# Side-chain swaps in an antibody Fv against a DUF2442 protein

The target is a DUF2442 domain-containing protein from Terriglobus.

Target sequence: MSAEIAEEELRAAEQRWEDETGCYPSATDVRFDQNWRRIIVKLSTGLEIALDPLHYRGFEAASDAALSNIEISGIGYELFFPLLDEGIWLPNTFRDSFPNLRTPGEVKQVVEDKLAA

Starting Fv, numbered sequentially along each chain: VH: DVQLQESGPSLVKPSQTLSLTCSVTGDSITRGYWSWIRKFPGNRLEYMGYVNYSGNTYYNPSLKSRISITRDTSKNQYYLDLNSVTTEDTATYYCANKGLRYWGQGTLVTVSA VL: DIVLTQSPATLSVTPGNSVSLSCRASQSVKPFLHWYQQKSHESPRLLIKYADELHSGIPSRFRGRGRGTRFRLSINSVETEDFGMYFCQQSDTQNPTFGGGTKLEIK

A model of the two together, with the target as the first chain:
Amino acid sequence: MSAEIAEEELRAAEQRWEDETGCYPSATDVRFDQNWRRIIVKLSTGLEIALDPLHYRGFEAASDAALSNIEISGIGYELFFPLLDEGIWLPNTFRDSFPNLRTPGEVKQVVEDKLAA
Amino acid sequence: DVQLQESGPSLVKPSQTLSLTCSVTGDSITRGYWSWIRKFPGNRLEYMGYVNYSGNTYYNPSLKSRISITRDTSKNQYYLDLNSVTTEDTATYYCANKGLRYWGQGTLVTVSA
Amino acid sequence: DIVLTQSPATLSVTPGNSVSLSCRASQSVKPFLHWYQQKSHESPRLLIKYADELHSGIPSRFRGRGRGTRFRLSINSVETEDFGMYFCQQSDTQNPTFGGGTKLEIK
């Protein structure tokens, strides 16, 4: 009884995570472009995206210095801005930008529902 | 390397204010976030709050009527004031950065009549 | 507040054997779960950040796993220096919370 979390339970938790976030690429690099005032994020897919700070709560009056200080955390899913104490959780950005995109778990449910019908 | 050191009285009477100082070396407190954490007898840890680079604070809701975290940038120090203490506030108090990567050595504060 | 429940409370092990410690969260904390070691009269020491990232300077015998509400810290081939308290901590909310700890002691 030394470990209350069985291997199967741990794998199930990891699978639920994958079902919820597995469609979203992670950040591999990030920088702030001062002239454009955009946060440039390089994704694990090789694409780059540009995020407008004004679309994120807590970034309204951020200085260029605050926006230039960025840490990638949360296994590549969070951009953390230490000077603002604010983070951008990229799965939320993707979900909001692509509202018709289903997560892997949602696709699995649709398939299961169709098979039962 | 960043180093943090707590200082202050080790004994405080009930109903008084517990006041501690954290001295920071190796980094400026005008950058980042600076926190207080306490560890009760029995090994329960509680995050108390922080002060950030612009002087803004966050306080644990369980403490917000009693806690104040301030700083003095010229001394590179930040402070904890906890009002109206009881024996239940007896704990080891730590200063740390918000990411909890750098901790002070801790100071035991006993609240006793 | 998010409650973190650690188990077991005490884990006795002979050096050289491997162990696992568990942390359960009352709600999902995504990967924002971190592990600390604290020895007597010392401050906590960060071991694992973001569920499975080894902190700089921490031996590779420490390994974290988990997501959401279920997390595990494993120590492969426990060494005598590993005995002490282990805490999990979540940073998904503005009010970070800690588990109650697991004491790792020599058998």

Every structure and effect on binding here is a computed estimate, not a measurement.

## 1. Heavy-chain Lys98 and light-chain Lys30

Heavy-chain Lys98 forms a salt bridge with target Asp85, and light-chain Lys30 lies against target Trp17 and Trp89. With histidine in place of Lys98 and phenylalanine in place of Lys30, how should the variant rank against the starting baseline?

Prediction: Below it. No reliable binding arrangement emerges. Mostly uncharged histidine may forfeit the salt bridge, though either swap could be responsible.

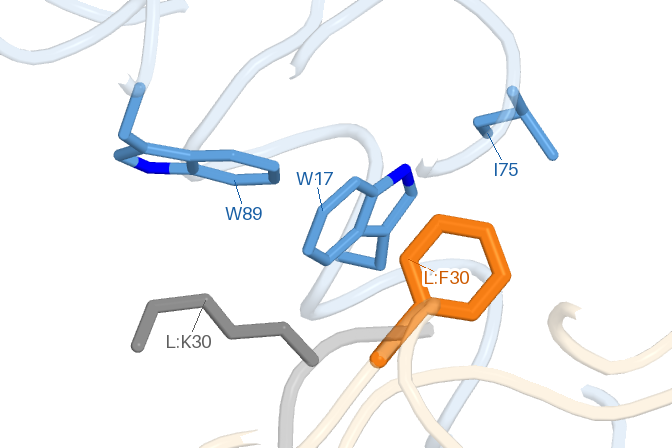
Phenylalanine (orange) in place of light-chain Lys30 (gray) is overlaid on the baseline, with target Trp17, Ile75 and Trp89 in blue. Only one of the repeated predictions is pictured each time, with dashes for its possible hydrogen bonds; the text goes by what most predictions agree on, which may be fewer bonds.

## 2. Heavy-chain Leu100

Assume glycine in place of heavy-chain Leu100, which has no consistent target contact. Is binding predicted to drop?

Prediction: Yes, and the Fv's placement becomes uncertain. Contacts do not explain this, though glycine may loosen the loop carrying heavy-chain Lys98.

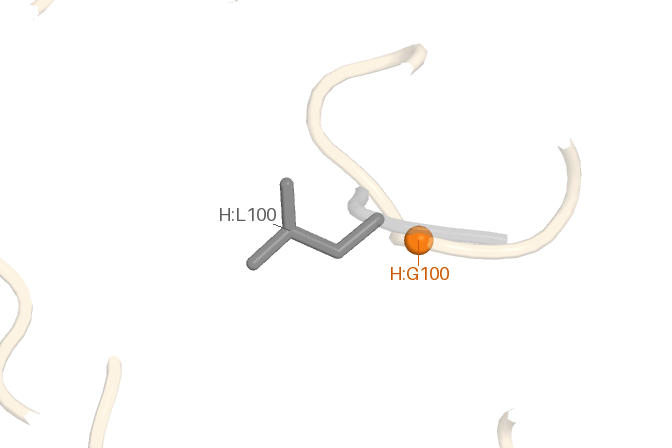
Glycine in place of heavy-chain Leu100 is overlaid on the baseline, with no target residue near enough to draw.

## 3. Heavy-chain Lys98

Does isoleucine in place of heavy-chain Lys98, the partner of target Asp85, hurt binding?

Prediction: Yes, it hurts, leaving no dependable complex. The likely reason is that a hydrocarbon side chain cannot pair with a carboxylate.

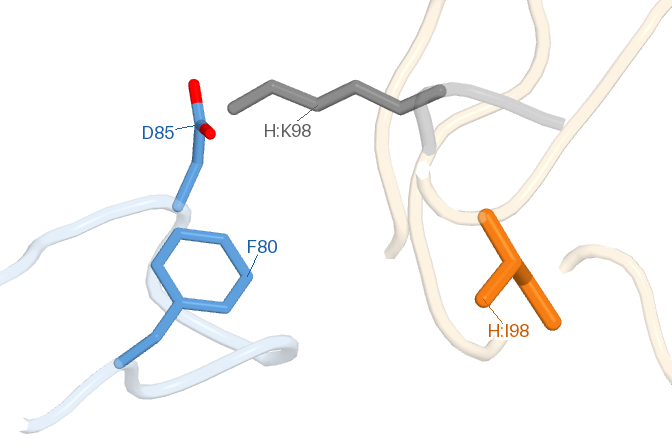
Isoleucine in place of heavy-chain Lys98 is overlaid beside target Phe80 and Asp85.

## 4. Light-chain Asp52

Light-chain Asp52 only grazes target Ile75. How does glutamate in its place change affinity?

Prediction: It probably lowers it, and the docking becomes doubtful. The swap keeps the charge and adds just one methylene; the contacts offer no explanation.

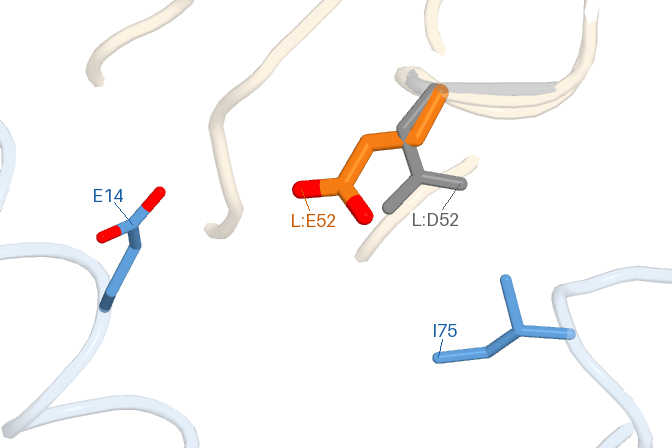
Glutamate in place of light-chain Asp52 is overlaid beside target Glu14 and Ile75.

## 5. Heavy-chain Tyr50 and light-chain Phe32

Heavy-chain Tyr50 hydrogen-bonds to target Asp85, while light-chain Phe32 rests against target Glu78 and Trp89. Where does a variant with arginine in place of Tyr50 and tryptophan in place of Phe32 rank?

Prediction: Below the baseline, with no settled placement. Arginine may not reproduce tyrosine's bonding geometry, or tryptophan may be too bulky.

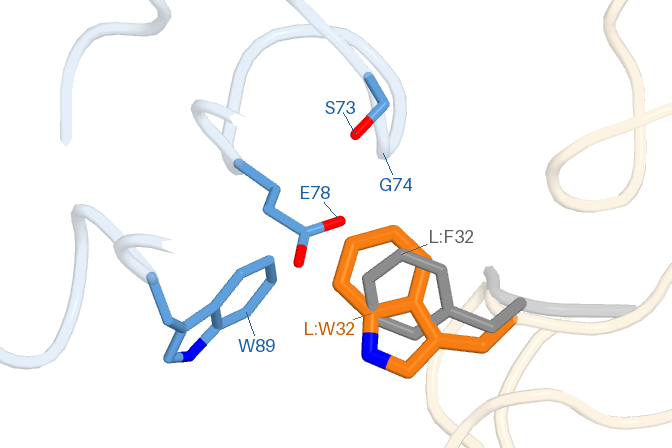
Tryptophan in place of light-chain Phe32 appears with target Ser73, Gly74, Glu78 and Trp89.

## 6. Light-chain Lys30 and Pro31

Both light-chain residues touch target Trp17 and Trp89, and Pro31 also meets target Gly74. Assume proline in place of Lys30 and valine in place of Pro31. Is binding predicted to drop?

Prediction: No, it is expected to rise, and this becomes the baseline. Pro30 touches target Trp89, while Val31 meets target Trp17, Gly74 and Ile75. Light-chain Arg70 loses its packing against target Glu9. Branched valine may suit this nonpolar patch, but neither swap is tested alone.

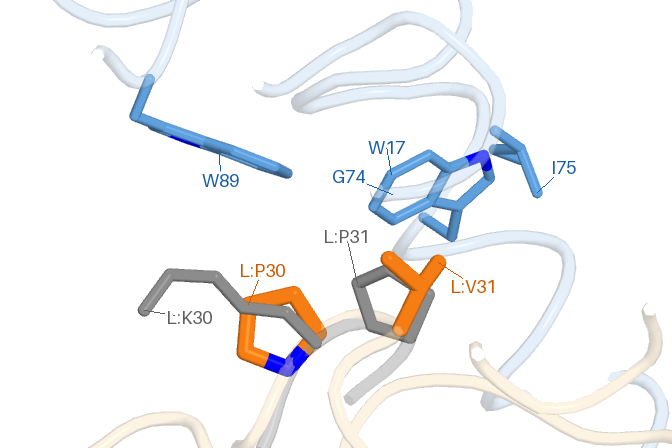
Proline and valine in place of light-chain Lys30 and Pro31 appear with target Trp17, Gly74, Ile75 and Trp89.

## 7. Light-chain Val31

Light-chain Val31 sits against target Trp17, Gly74 and Ile75. Does tyrosine in its place hurt binding?

Prediction: Yes, badly, and no trustworthy complex results. Perhaps the loop, with its present sequence, cannot position the larger ring.

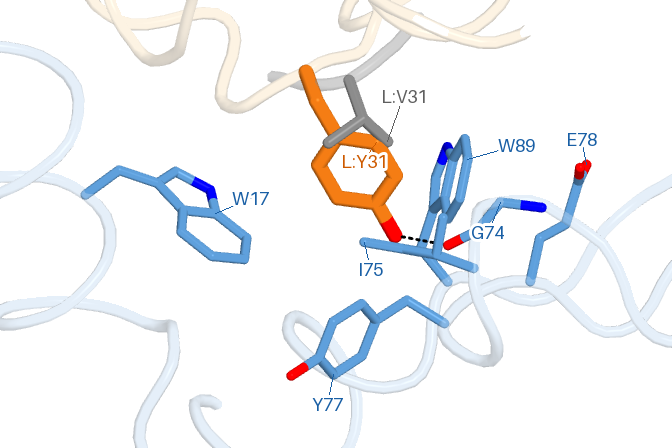
Tyrosine in place of light-chain Val31 appears with target Trp17, Gly74, Ile75, Tyr77, Glu78 and Trp89.

## 8. Light-chain Pro30 and Gln94

Light-chain Pro30 touches target Trp89, while light-chain Gln94 makes no lasting contact. How do lysine in place of Pro30 and arginine in place of Gln94 change affinity?

Prediction: They probably raise it, and both carry forward. Lys30 touches Trp89, Arg94 finds no steady partner, and light-chain Arg65 stops packing against target Glu14. These contacts leave the gain unexplained; a freer backbone or added positive charge against an acidic target might contribute.

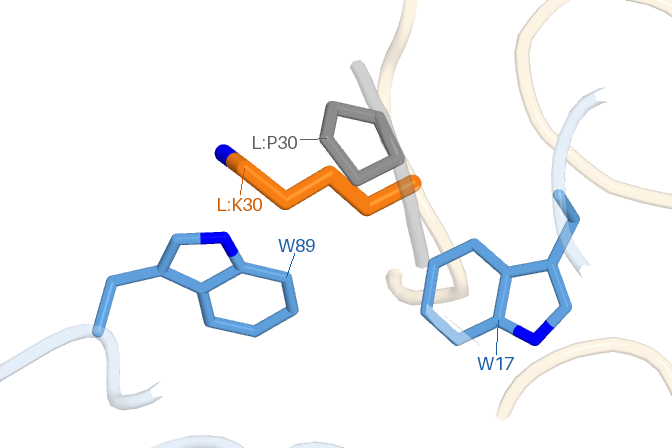
Lysine in place of light-chain Pro30 appears with target Trp17 and Trp89.

## 9. Heavy-chain Tyr33 and Tyr50

Both heavy-chain tyrosines hydrogen-bond to target Asp85, and Tyr33 also presses against it. How should a variant with phenylalanine in place of Tyr33 and leucine in place of Tyr50 rank?

Prediction: Far below the baseline. Phe33 still touches Asp85, but Leu50 has no regular contact. Removing both hydroxyls without any polar replacement probably leaves the carboxylate poorly accommodated.

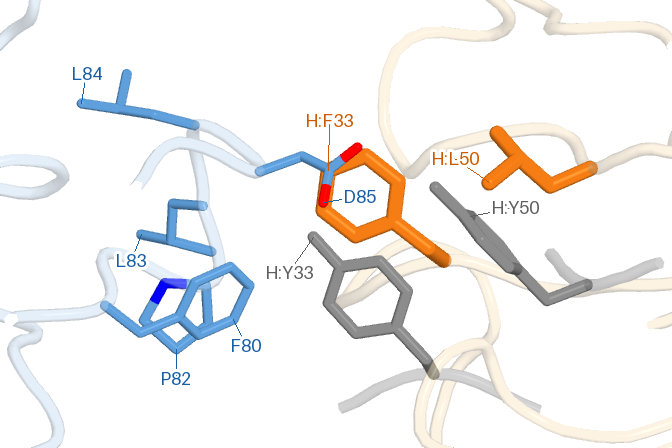
Phenylalanine and leucine in place of heavy-chain Tyr33 and Tyr50 appear with target Phe80 and Pro82 through Asp85.

## 10. Heavy-chain Tyr33

Assume serine in place of heavy-chain Tyr33, which touches and hydrogen-bonds to target Asp85. Is binding predicted to drop?

Prediction: No, it should rise, and serine joins the baseline. Ser33 hydrogen-bonds to the backbone of target Leu84. Heavy-chain Lys98 gains a bond to the Asp85 backbone and a salt bridge with target Glu86, while heavy-chain Tyr53 reaches target Ala61. A smaller polar residue may let this target loop settle differently.

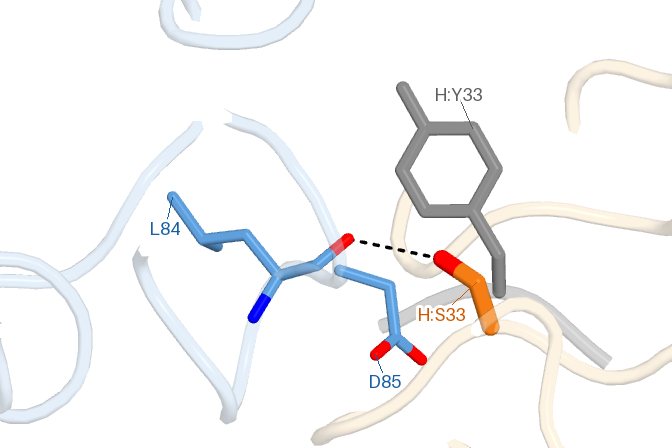
Serine in place of heavy-chain Tyr33 appears with target Leu84 and Asp85, the earlier binder overlaid on the new arrangement.

## 11. Light-chain Phe32

Light-chain Phe32 lies against target Glu78 and Trp89. Does asparagine in its place hurt binding?

Prediction: Yes, severely. Asn32 merely brushes Glu78. Heavy-chain Arg101 loses target Glu71 and Phe80, and light-chain Glu53 loses target Ser73, despite contacts gained with target Asp85 and Trp17. A small amide probably cannot replace the ring's broad contact with Trp89.

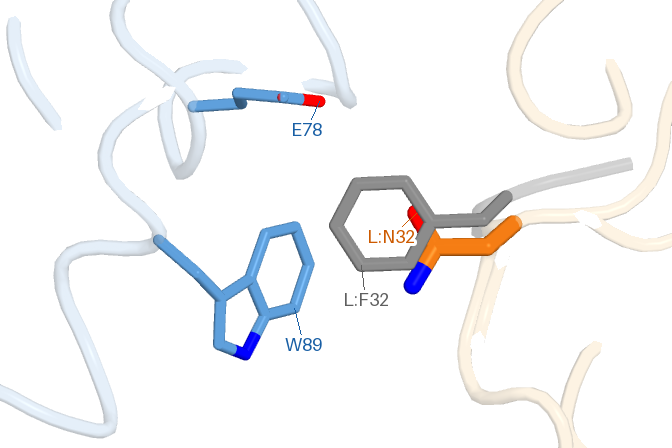
Asparagine in place of light-chain Phe32 appears with target Glu78 and Trp89.

## 12. Heavy-chain Lys98

Heavy-chain Lys98 now touches target Asp85, bonds to its backbone and pairs with target Glu86. How does methionine in its place change affinity?

Prediction: It probably lowers it sharply, with no convincing docking. Methionine has similar reach but lacks the charged amine that these acidic residues seem to favor.

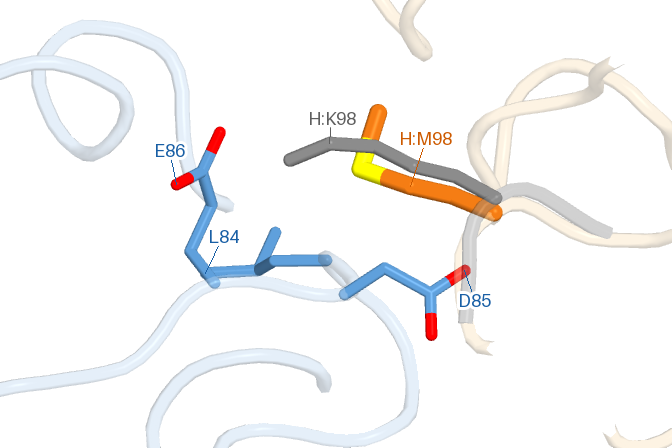
Methionine in place of heavy-chain Lys98 is overlaid beside target Leu84, Asp85 and Glu86.

## 13. Heavy-chain Gly99 and light-chain Lys30

The backbone of heavy-chain Gly99 hydrogen-bonds to target Asp85, and light-chain Lys30 touches target Trp89. With aspartate in place of Gly99 and proline in place of Lys30, where does the variant rank?

Prediction: Far below the baseline, its placement unresolved. Proline was tolerated here earlier, so repulsion between the new aspartate and Asp85 is the likelier cause, though unproven.

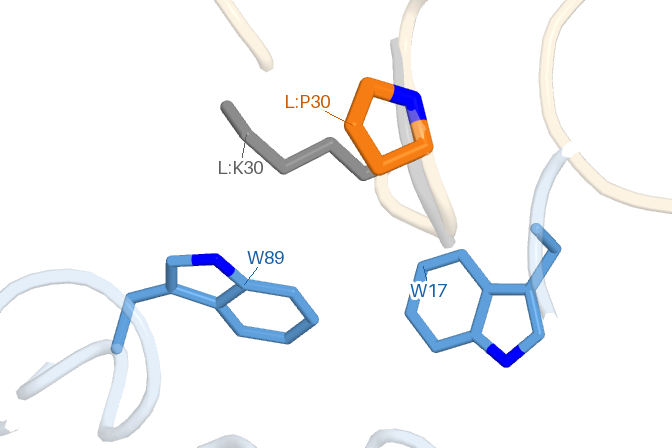
Proline in place of light-chain Lys30 is overlaid beside target Trp17 and Trp89.

## 14. Heavy-chain Lys98 and light-chain Val31

Heavy-chain Lys98 engages target Asp85 and Glu86, while light-chain Val31 now touches target Trp17, Gly74 and Trp89. Assume asparagine in place of Lys98 and phenylalanine in place of Val31. Is binding predicted to drop?

Prediction: Yes, steeply, and the complex cannot be modelled reliably. Losing lysine's charge could be enough, so phenylalanine's own effect is unknown.

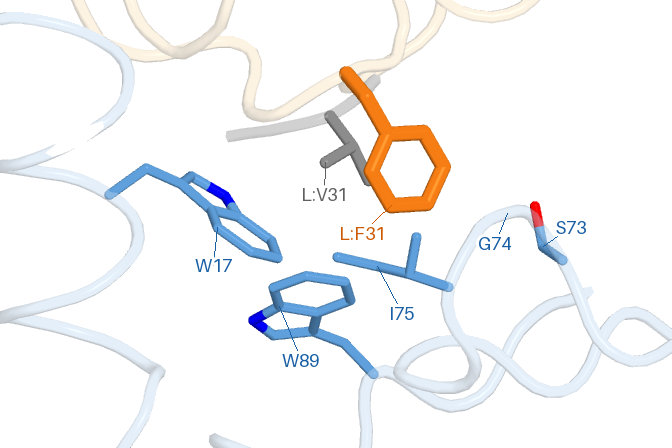
Phenylalanine in place of light-chain Val31 appears with target Trp17, Ser73, Gly74, Ile75 and Trp89.

## 15. Light-chain Val31

Light-chain Val31 still contacts target Trp17, Gly74 and Trp89. Does tyrosine in its place hurt binding in the current baseline?

Prediction: No, it helps, and the swap is kept. Tyr31 retains those contacts, adds target Ser73, Ile75 and Tyr77, and hydrogen-bonds to the target backbone at Ser73, Tyr77 and Glu78. Heavy-chain Tyr50 regains target Asp85, while heavy-chain Tyr53 trades target Gly58, Ala61 and Leu84 for Pro82.

The ring probably fills the patch while its hydroxyl anchors it. Since variant 7, where this swap fares badly, the baseline has acquired light-chain Lys30 and Arg94 and heavy-chain Ser33. Losing the rigid neighboring proline is a plausible reason for the reversal, but no variant isolates it.

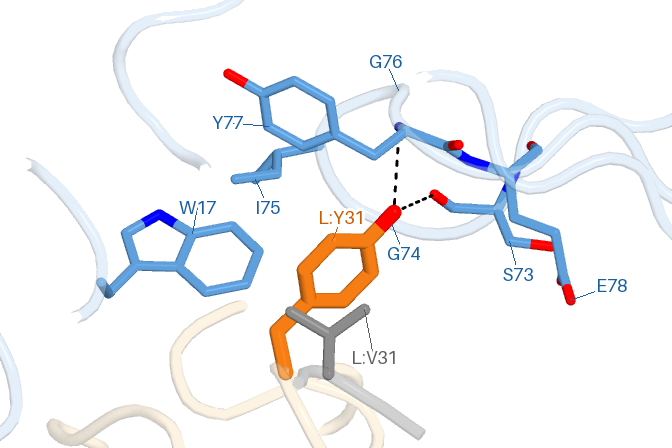
Tyrosine in place of light-chain Val31 appears with target Trp17 and Ser73 through Glu78.

## What this target wants

Variant 15 is the best design, predicted to bind far better than the start through a confidently modelled interface. It carries serine in place of heavy-chain Tyr33, tyrosine in place of light-chain Pro31 and arginine in place of light-chain Gln94.

Final sequence: VH: DVQLQESGPSLVKPSQTLSLTCSVTGDSITRGSWSWIRKFPGNRLEYMGYVNYSGNTYYNPSLKSRISITRDTSKNQYYLDLNSVTTEDTATYYCANKGLRYWGQGTLVTVSA VL: DIVLTQSPATLSVTPGNSVSLSCRASQSVKYFLHWYQQKSHESPRLLIKYADELHSGIPSRFRGRGRGTRFRLSINSVETEDFGMYFCQQSDTRNPTFGGGTKLEIK

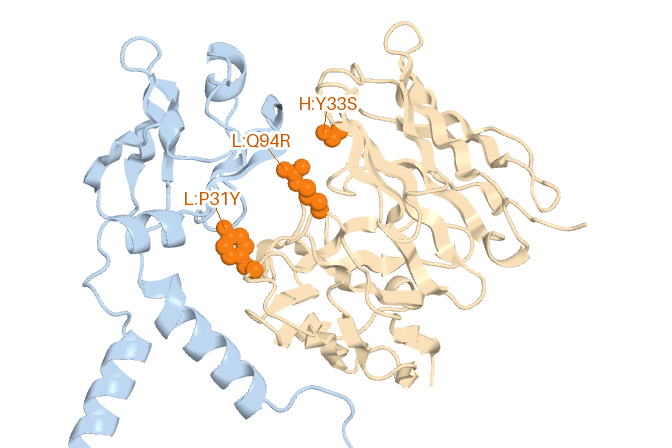
The final complex shows the target in pale blue, the binder in pale orange and side chains changed from the start as orange spheres.

Around target Asp85 and Glu86, the predictions favor positive charges and hydrogen-bond donors: heavy-chain Lys98 and Tyr50, and light-chain Arg94, which pairs with both acids in the final model. Small, polar serine is preferred at heavy-chain position 33.

Around target Trp17, Gly74 and Trp89, they favor aromatic light-chain Tyr31 and Phe32, with tyrosine's benefit depending on the rest of the sequence. Light-chain framework Arg65, Arg70 and Arg72, never varied, pair with glutamates on the target's N-terminal helix.

The predictions argue against replacing heavy-chain Lys98, putting glycine at heavy-chain position 100, removing both hydroxyls at heavy-chain positions 33 and 50, lengthening light-chain Asp52, or trading light-chain Phe32 for a small polar residue. An acid at heavy-chain position 99 is probably also best avoided.